Biochemist: The target is the phosphocarrier protein HPr from Actinomycetota: MPSTTVTVGSSIGLHARPAALIAEAVAASGVPVTLALPGGEPVDAGSSLMIMTLGATFGTEVVVTSDDQPTLDKIVGMVASDLDA

The starting nanobody, numbered sequentially along its chain, is: QVQLVESGGGLVQAGGSLRLSCAASGFTSSTYLQGWYRQAPGKQRELVAAILSNGVLAYGDSVKGRFTISRGNAKNTVYLQMNSLSVEDTAVYYCARIPFKISPSGFTVEGKYWGQGTQVTVSS

Structural biologist: All the structures and changes in binding here come from prediction, not measurement.

Biochemist: Does F107I weaken the interaction between the binder and the target?

Structural biologist: Yes, it is predicted to weaken it greatly. Phe107, in the binder's CDR3, lies against Lys74, Gly77 and Met78 on a target helix, and with isoleucine no reliable complex emerges. Isoleucine is hydrophobic too, but its branch next to the backbone may fit this surface poorly.

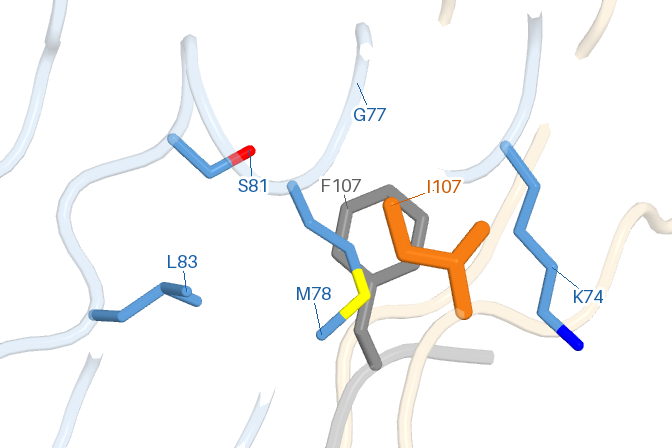
F107I beside target Lys74, Gly77 and Met78, with the old side chain gray, the new one orange and target residues blue. Dashes in these pictures mark polar contacts in a single prediction; only those that persist from model to model count as bonds in the text.

Biochemist: What's the likely effect of V56I?

Structural biologist: Likely a gain in binding, so this mutant becomes the best design so far. In CDR2, Ile56 rests on the target's Thr7 and Ala80, just as valine does. Its extra carbon may fill the space between them more completely.

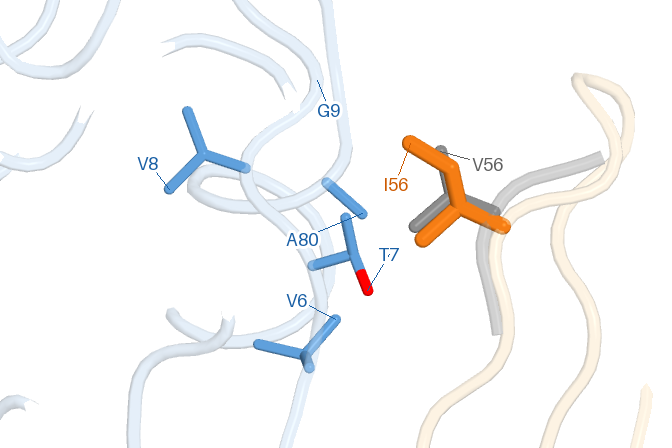
V56I near target Thr7 and Ala80.

Biochemist: True or false: with N54E and A58V, the binder no longer binds as well as the best design so far.

Structural biologist: True, it is predicted to bind far less well. In CDR2, Asn54 hydrogen-bonds to the backbone of target Ala80, and Ala58 sits against target Val6. The mutant cannot be placed with confidence. Glutamate may lose that bond, or valine may crowd a tight spot, but the effects can't be separated.

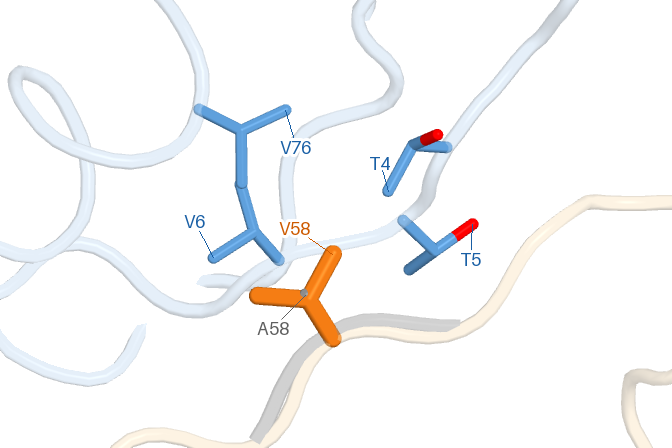
A58V near target Val6 and Val76, overlaid on the earlier design's pose.

Biochemist: I'm deciding whether to order the mutant with L52V and A58L. Does it bind better or worse than the best design so far?

Structural biologist: Much worse; predicted binding drops, and no convincing arrangement remains. Before the substitutions, CDR2's Leu52 touches target Ala80, and its Ala58 touches target Val6. Shortening the first could leave a gap and enlarging the second could cause a clash, so either may be responsible.

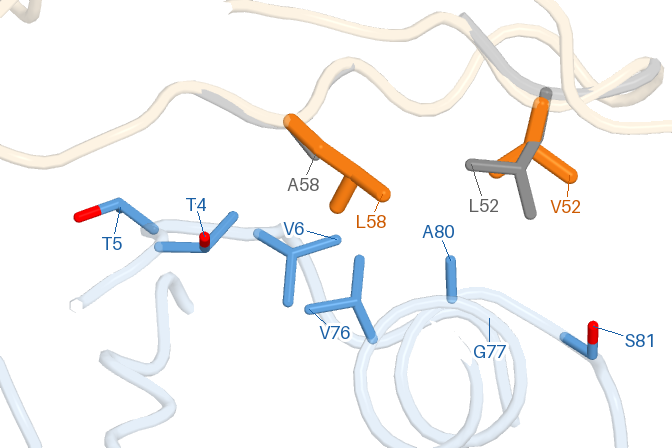
L52V and A58L near target Val6 and Ala80, overlaid on the earlier design's pose.

Biochemist: Can I order I56P without worrying about losing binding?

Structural biologist: No, binding likely drops sharply. The binder's Ile56 covers target Thr7 and Ala80, whereas the proline mutant has no dependable docking position. Proline restricts the backbone and lacks an amide hydrogen, so it may distort CDR2. Ile56 stays.

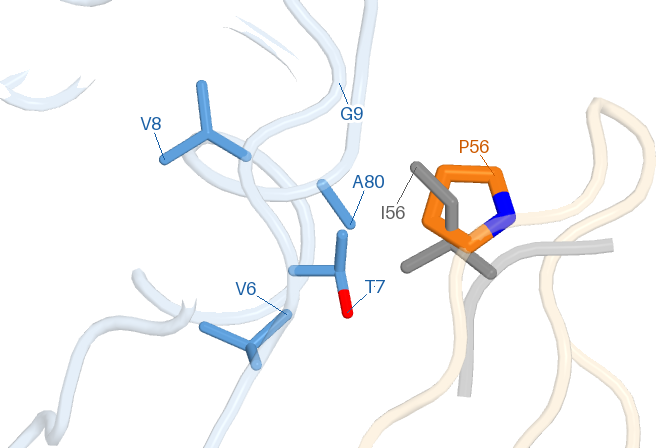
I56P beside target Thr7 and Ala80.

Biochemist: Could you tell me whether K112R loses or gains affinity relative to the best design so far?

Structural biologist: It gains predicted affinity and is carried forward. Lys112 in CDR3 forms a salt bridge with target Asp73. Arginine keeps that bridge and also leans on target Pro70, while the binder's framework Tyr37 picks up contact with target Gln69. The broad, flat guanidinium group probably adds packing while still pairing with the acid.

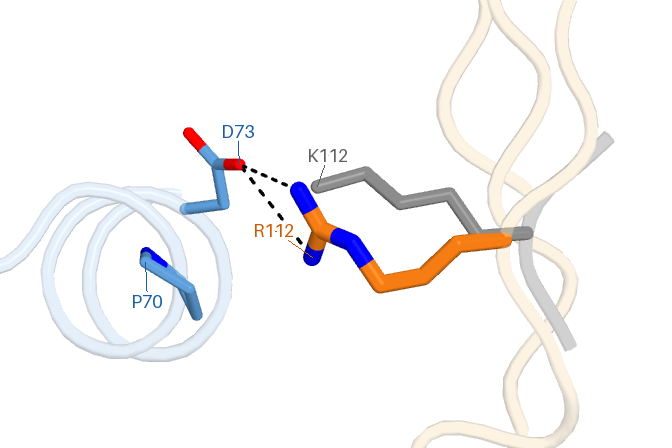
K112R with target Pro70 and Asp73.

Biochemist: Do T31I and L52F together weaken the interaction?

Structural biologist: No, the modelled interaction tightens, and both are kept. In CDR2, Leu52 reaches only target Ala80, but Phe52 spreads across Val76, Gly77 and Ala80 of that helix. The binder's Phe100 also gains contact with target Gly77. In CDR1, Thr31 has no consistent partner, and Ile31 only grazes target Ser81. A ring plausibly suits the shallow surface left by glycine and alanine, though neither substitution is tested alone.

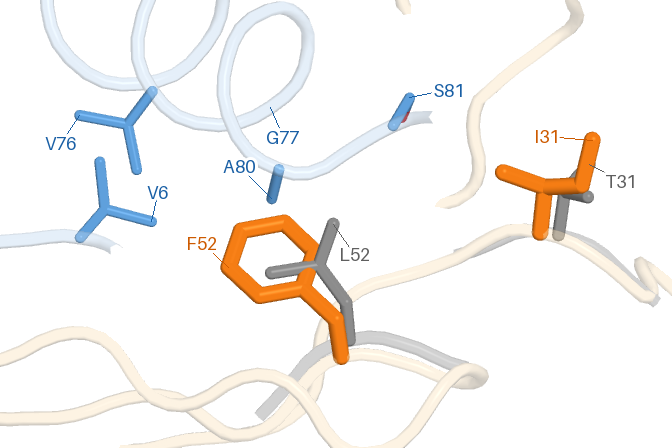
T31I and L52F with target Val76, Gly77, Ala80 and Ser81.

Biochemist: True or false: with N54L and A58H, the binder falls behind the best design so far.

Structural biologist: True, it is expected to bind much less well, with no trustworthy model of the complex. Leucine's side chain cannot make the hydrogen bond from binder Asn54 to the backbone of target Ala80, and histidine may be too bulky where binder Ala58 meets target Val6. Again, the blame could lie with either.

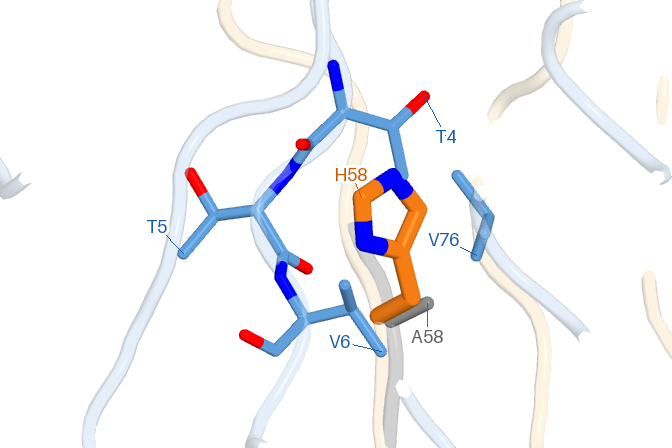
A58H near target Val6 and Val76, overlaid on the earlier design's pose.

Biochemist: I'm considering ordering F107L. Does it bind better or worse than the best design so far?

Structural biologist: Neither, it's predicted to be about the same, so Phe107 stays. In the current design, that residue contacts target Lys74, Gly77, Met78 and Leu83, and its backbone hydrogen-bonds to Lys74. Leucine retains the bond and the packing against Gly77 and Met78. A ring therefore seems dispensable, and isoleucine's poor showing, in an earlier background, may reflect where its side chain branches.

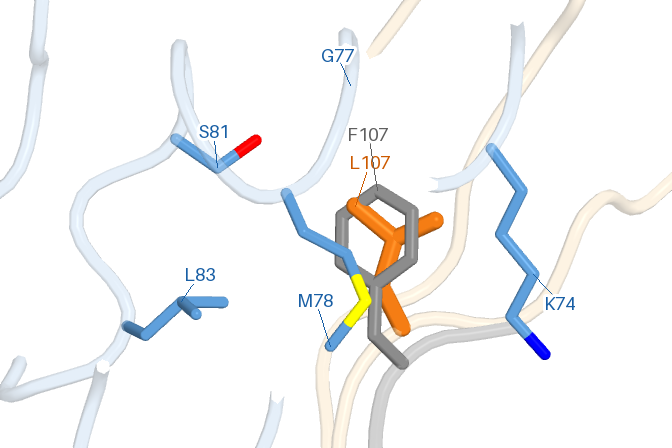
F107L with target Lys74, Gly77, Met78 and Leu83.

Biochemist: Can I order L57N with Y59Q and not worry about losing binding?

Structural biologist: No, binding likely drops. In CDR2, residue 57 only skims target Thr5, Val6 and Thr7 either way, and residue 59 keeps its backbone hydrogen bond to the backbone of Thr5. These unchanged contacts don't explain the loss.

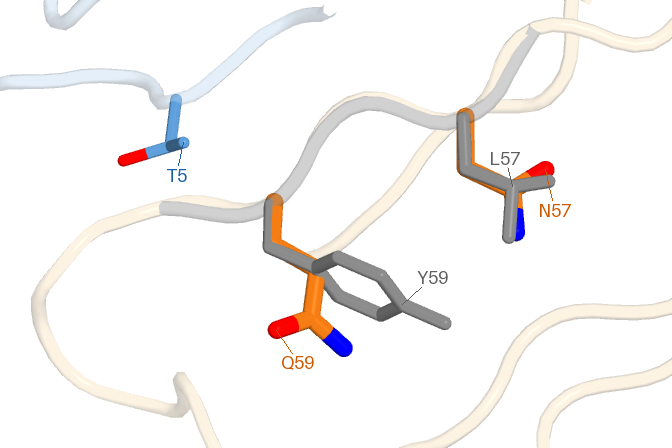
L57N and Y59Q beside target Thr5.

Biochemist: Does F100W lose or gain affinity relative to the best design so far?

Structural biologist: It loses a great deal of predicted affinity. Phe100 in CDR3 lies over target Gly77, and tryptophan does too, so no lost contact accounts for it. My inference is that the larger ring system is hard to accommodate so close to the helix.

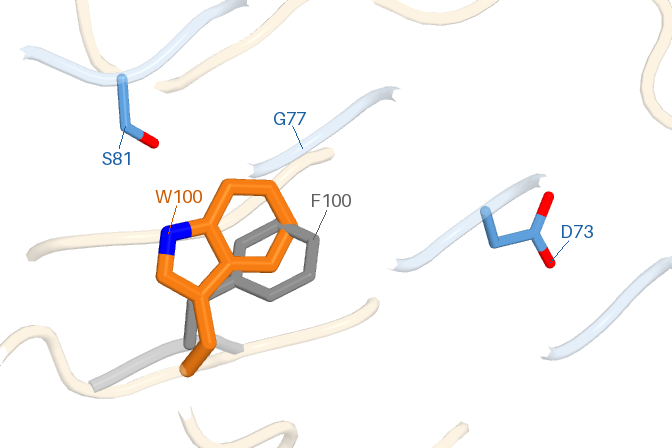
F100W with target Asp73, Gly77 and Ser81.

Biochemist: Does G106K weaken the interaction?

Structural biologist: No, the computed interaction is essentially unaffected. This CDR3 position only brushes target Leu21, whether glycine or lysine occupies it. The long, charged side chain probably has room in the solvent. With no advantage to the substitution, Gly106 stays.

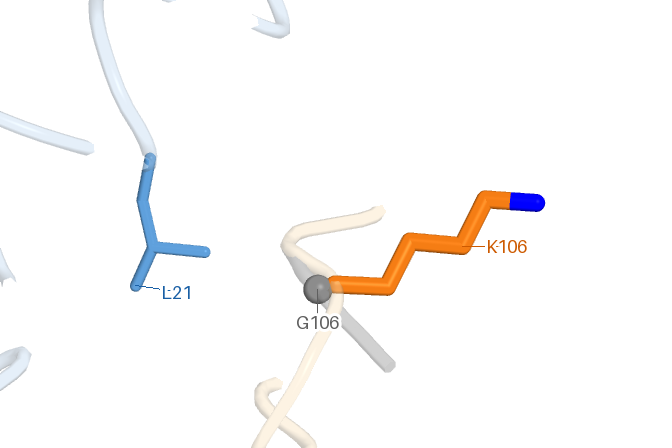
G106K near target Leu21.

Biochemist: What's the likely effect of F100Y?

Structural biologist: Likely a loss in binding. The binder's Tyr100 preserves the contact with target Gly77 and even adds a hydrogen bond to the backbone of target Asp73. That bond may not repay the cost of stripping water from the hydroxyl and fitting it in. Together with tryptophan, this suggests little room beyond a plain phenyl ring.

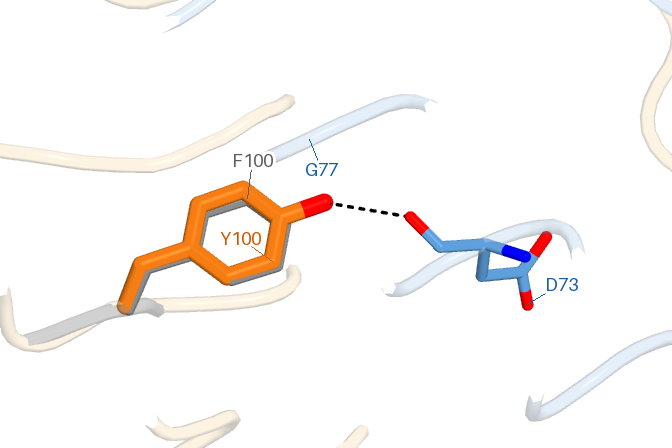
F100Y with target Asp73 and Gly77.

Biochemist: True or false: with I102L, the binder no longer binds as well as the best design so far.

Structural biologist: False; it is predicted to bind about as well. Ile102 in CDR3 makes only glancing contact with target Ser81, Asp82 and Leu83. Leucine settles against Leu83, but the backbone of binder Pro104 loses its hydrogen bond to target Arg17. The two changes may cancel, and Ile102 is retained.

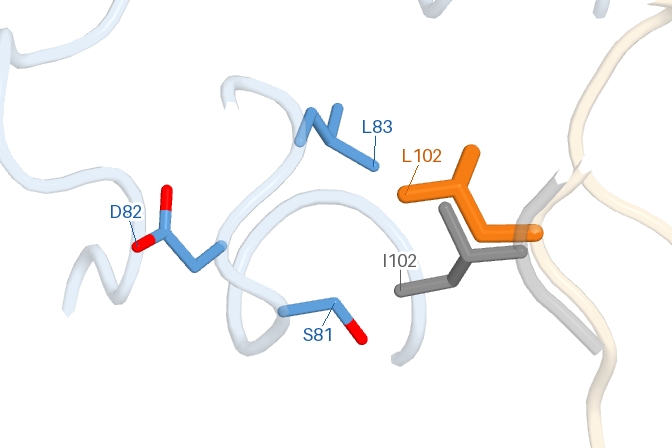
I102L beside target Ser81, Asp82 and Leu83.

Biochemist: If I order L57F with R112L, should it bind better or worse than the best design so far?

Structural biologist: Far worse; expected binding drops, and the mutant finds no well-defined position on the target. The binder's Leu57 hardly engages the target, but its Arg112 forms the salt bridge to target Asp73, hydrogen-bonds to the backbone of target Pro70 and presses against both. Leucine can supply neither polar interaction, which is a plausible cause, although L57F may contribute.

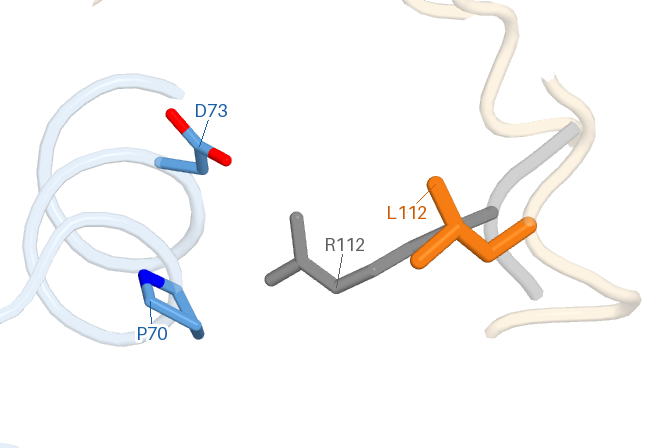
R112L near target Pro70 and Asp73, overlaid on the earlier design's pose.

Biochemist: Can I order R112F without worrying about losing binding?

Structural biologist: No, binding likely falls steeply. The binder's Phe112 has no lasting contact with the target, so the links to Pro70 and Asp73 disappear. The framework suffers too: Tyr37 loses its packing on target Gln69, and Leu47 loses both its contact with target Thr4 and its backbone hydrogen bond to Gln69. This single substitution suggests that hydrophobic bulk cannot replace the positive charge.

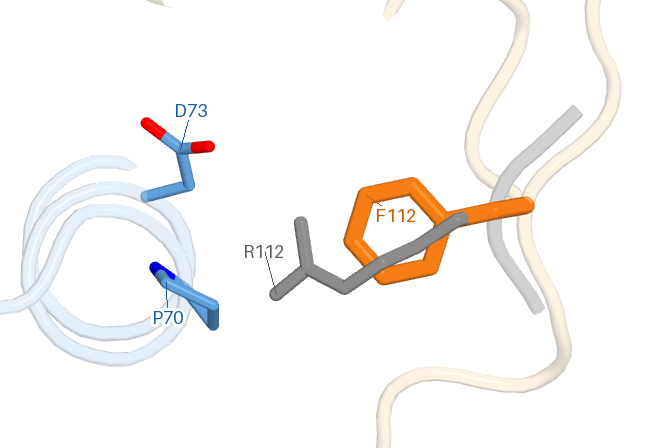
R112F with target Pro70 and Asp73.

Biochemist: Could you tell me whether Y59F loses or gains affinity?

Structural biologist: Neither gain nor loss is predicted, so Tyr59 stays. Both residues hydrogen-bond to target Thr5 from backbone to backbone, which needs no hydroxyl. The ring itself might matter, but the earlier glutamine substitution comes paired with L57N, so that remains uncertain.

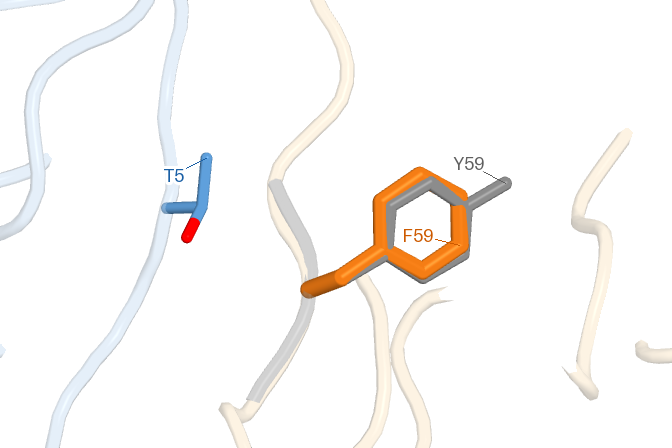
Y59F beside target Thr5.

Biochemist: What's the likely effect of F52D?

Structural biologist: Likely a large loss in binding. The binder's Phe52 covers target Val76, Gly77 and Ala80, and with aspartate the complex is no longer modelled reliably. A short, charged side chain probably leaves that nonpolar patch uncovered and is costly to bury.

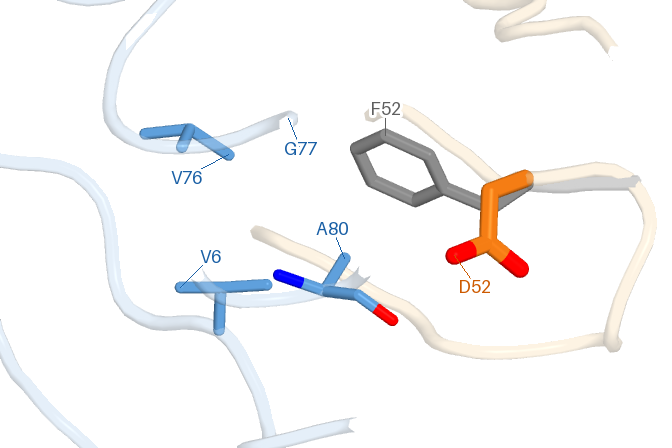
F52D near target Val76, Gly77 and Ala80, overlaid on the earlier design's pose.

Biochemist: Which design ranks best overall?

Structural biologist: The one carrying T31I, L52F, V56I and K112R, which has a confidently modelled interface and is predicted to bind far better than the start: QVQLVESGGGLVQAGGSLRLSCAASGFTSSIYLQGWYRQAPGKQRELVAAIFSNGILAYGDSVKGRFTISRGNAKNTVYLQMNSLSVEDTAVYYCARIPFKISPSGFTVEGRYWGQGTQVTVSS

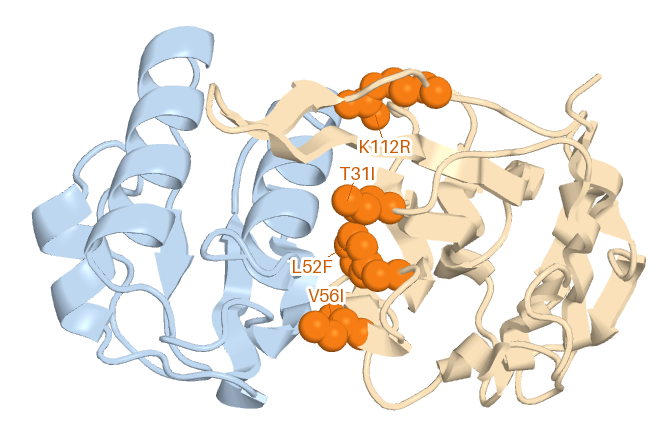
The whole final complex, with the target pale blue, the binder pale orange and the side chains that differ from the start as orange spheres.

Biochemist: What does this target want from a binder?

Structural biologist: The predictions favor well-fitted hydrophobic side chains over the target helix around Gly77 and Ala80. On the binder, that means phenylalanine at 52 and 100, phenylalanine or leucine at 107, and isoleucine at 56. They also favor a positive charge at 112 facing target Asp73, with arginine ahead of lysine.

Along the neighboring target strand, the best design keeps backbone hydrogen bonds from its Tyr59 and Asp61 to target Thr5 and Ser3, with its small Ala58 against target Val6. The binder's Asn54 bonds to the backbone of target Ala80. Framework residues Tyr37, Leu47 and Lys64 also contact the target, though no mutant tests them.

The substitutions to avoid are aspartate at binder position 52, proline at 56, tryptophan or tyrosine at 100, isoleucine at 107 and a hydrophobic residue at 112. Anything larger than alanine at 58 is suspect, although it only appears alongside other substitutions. Phenylalanine at 59, leucine at 102 and lysine at 106 are tolerated, with no predicted gain.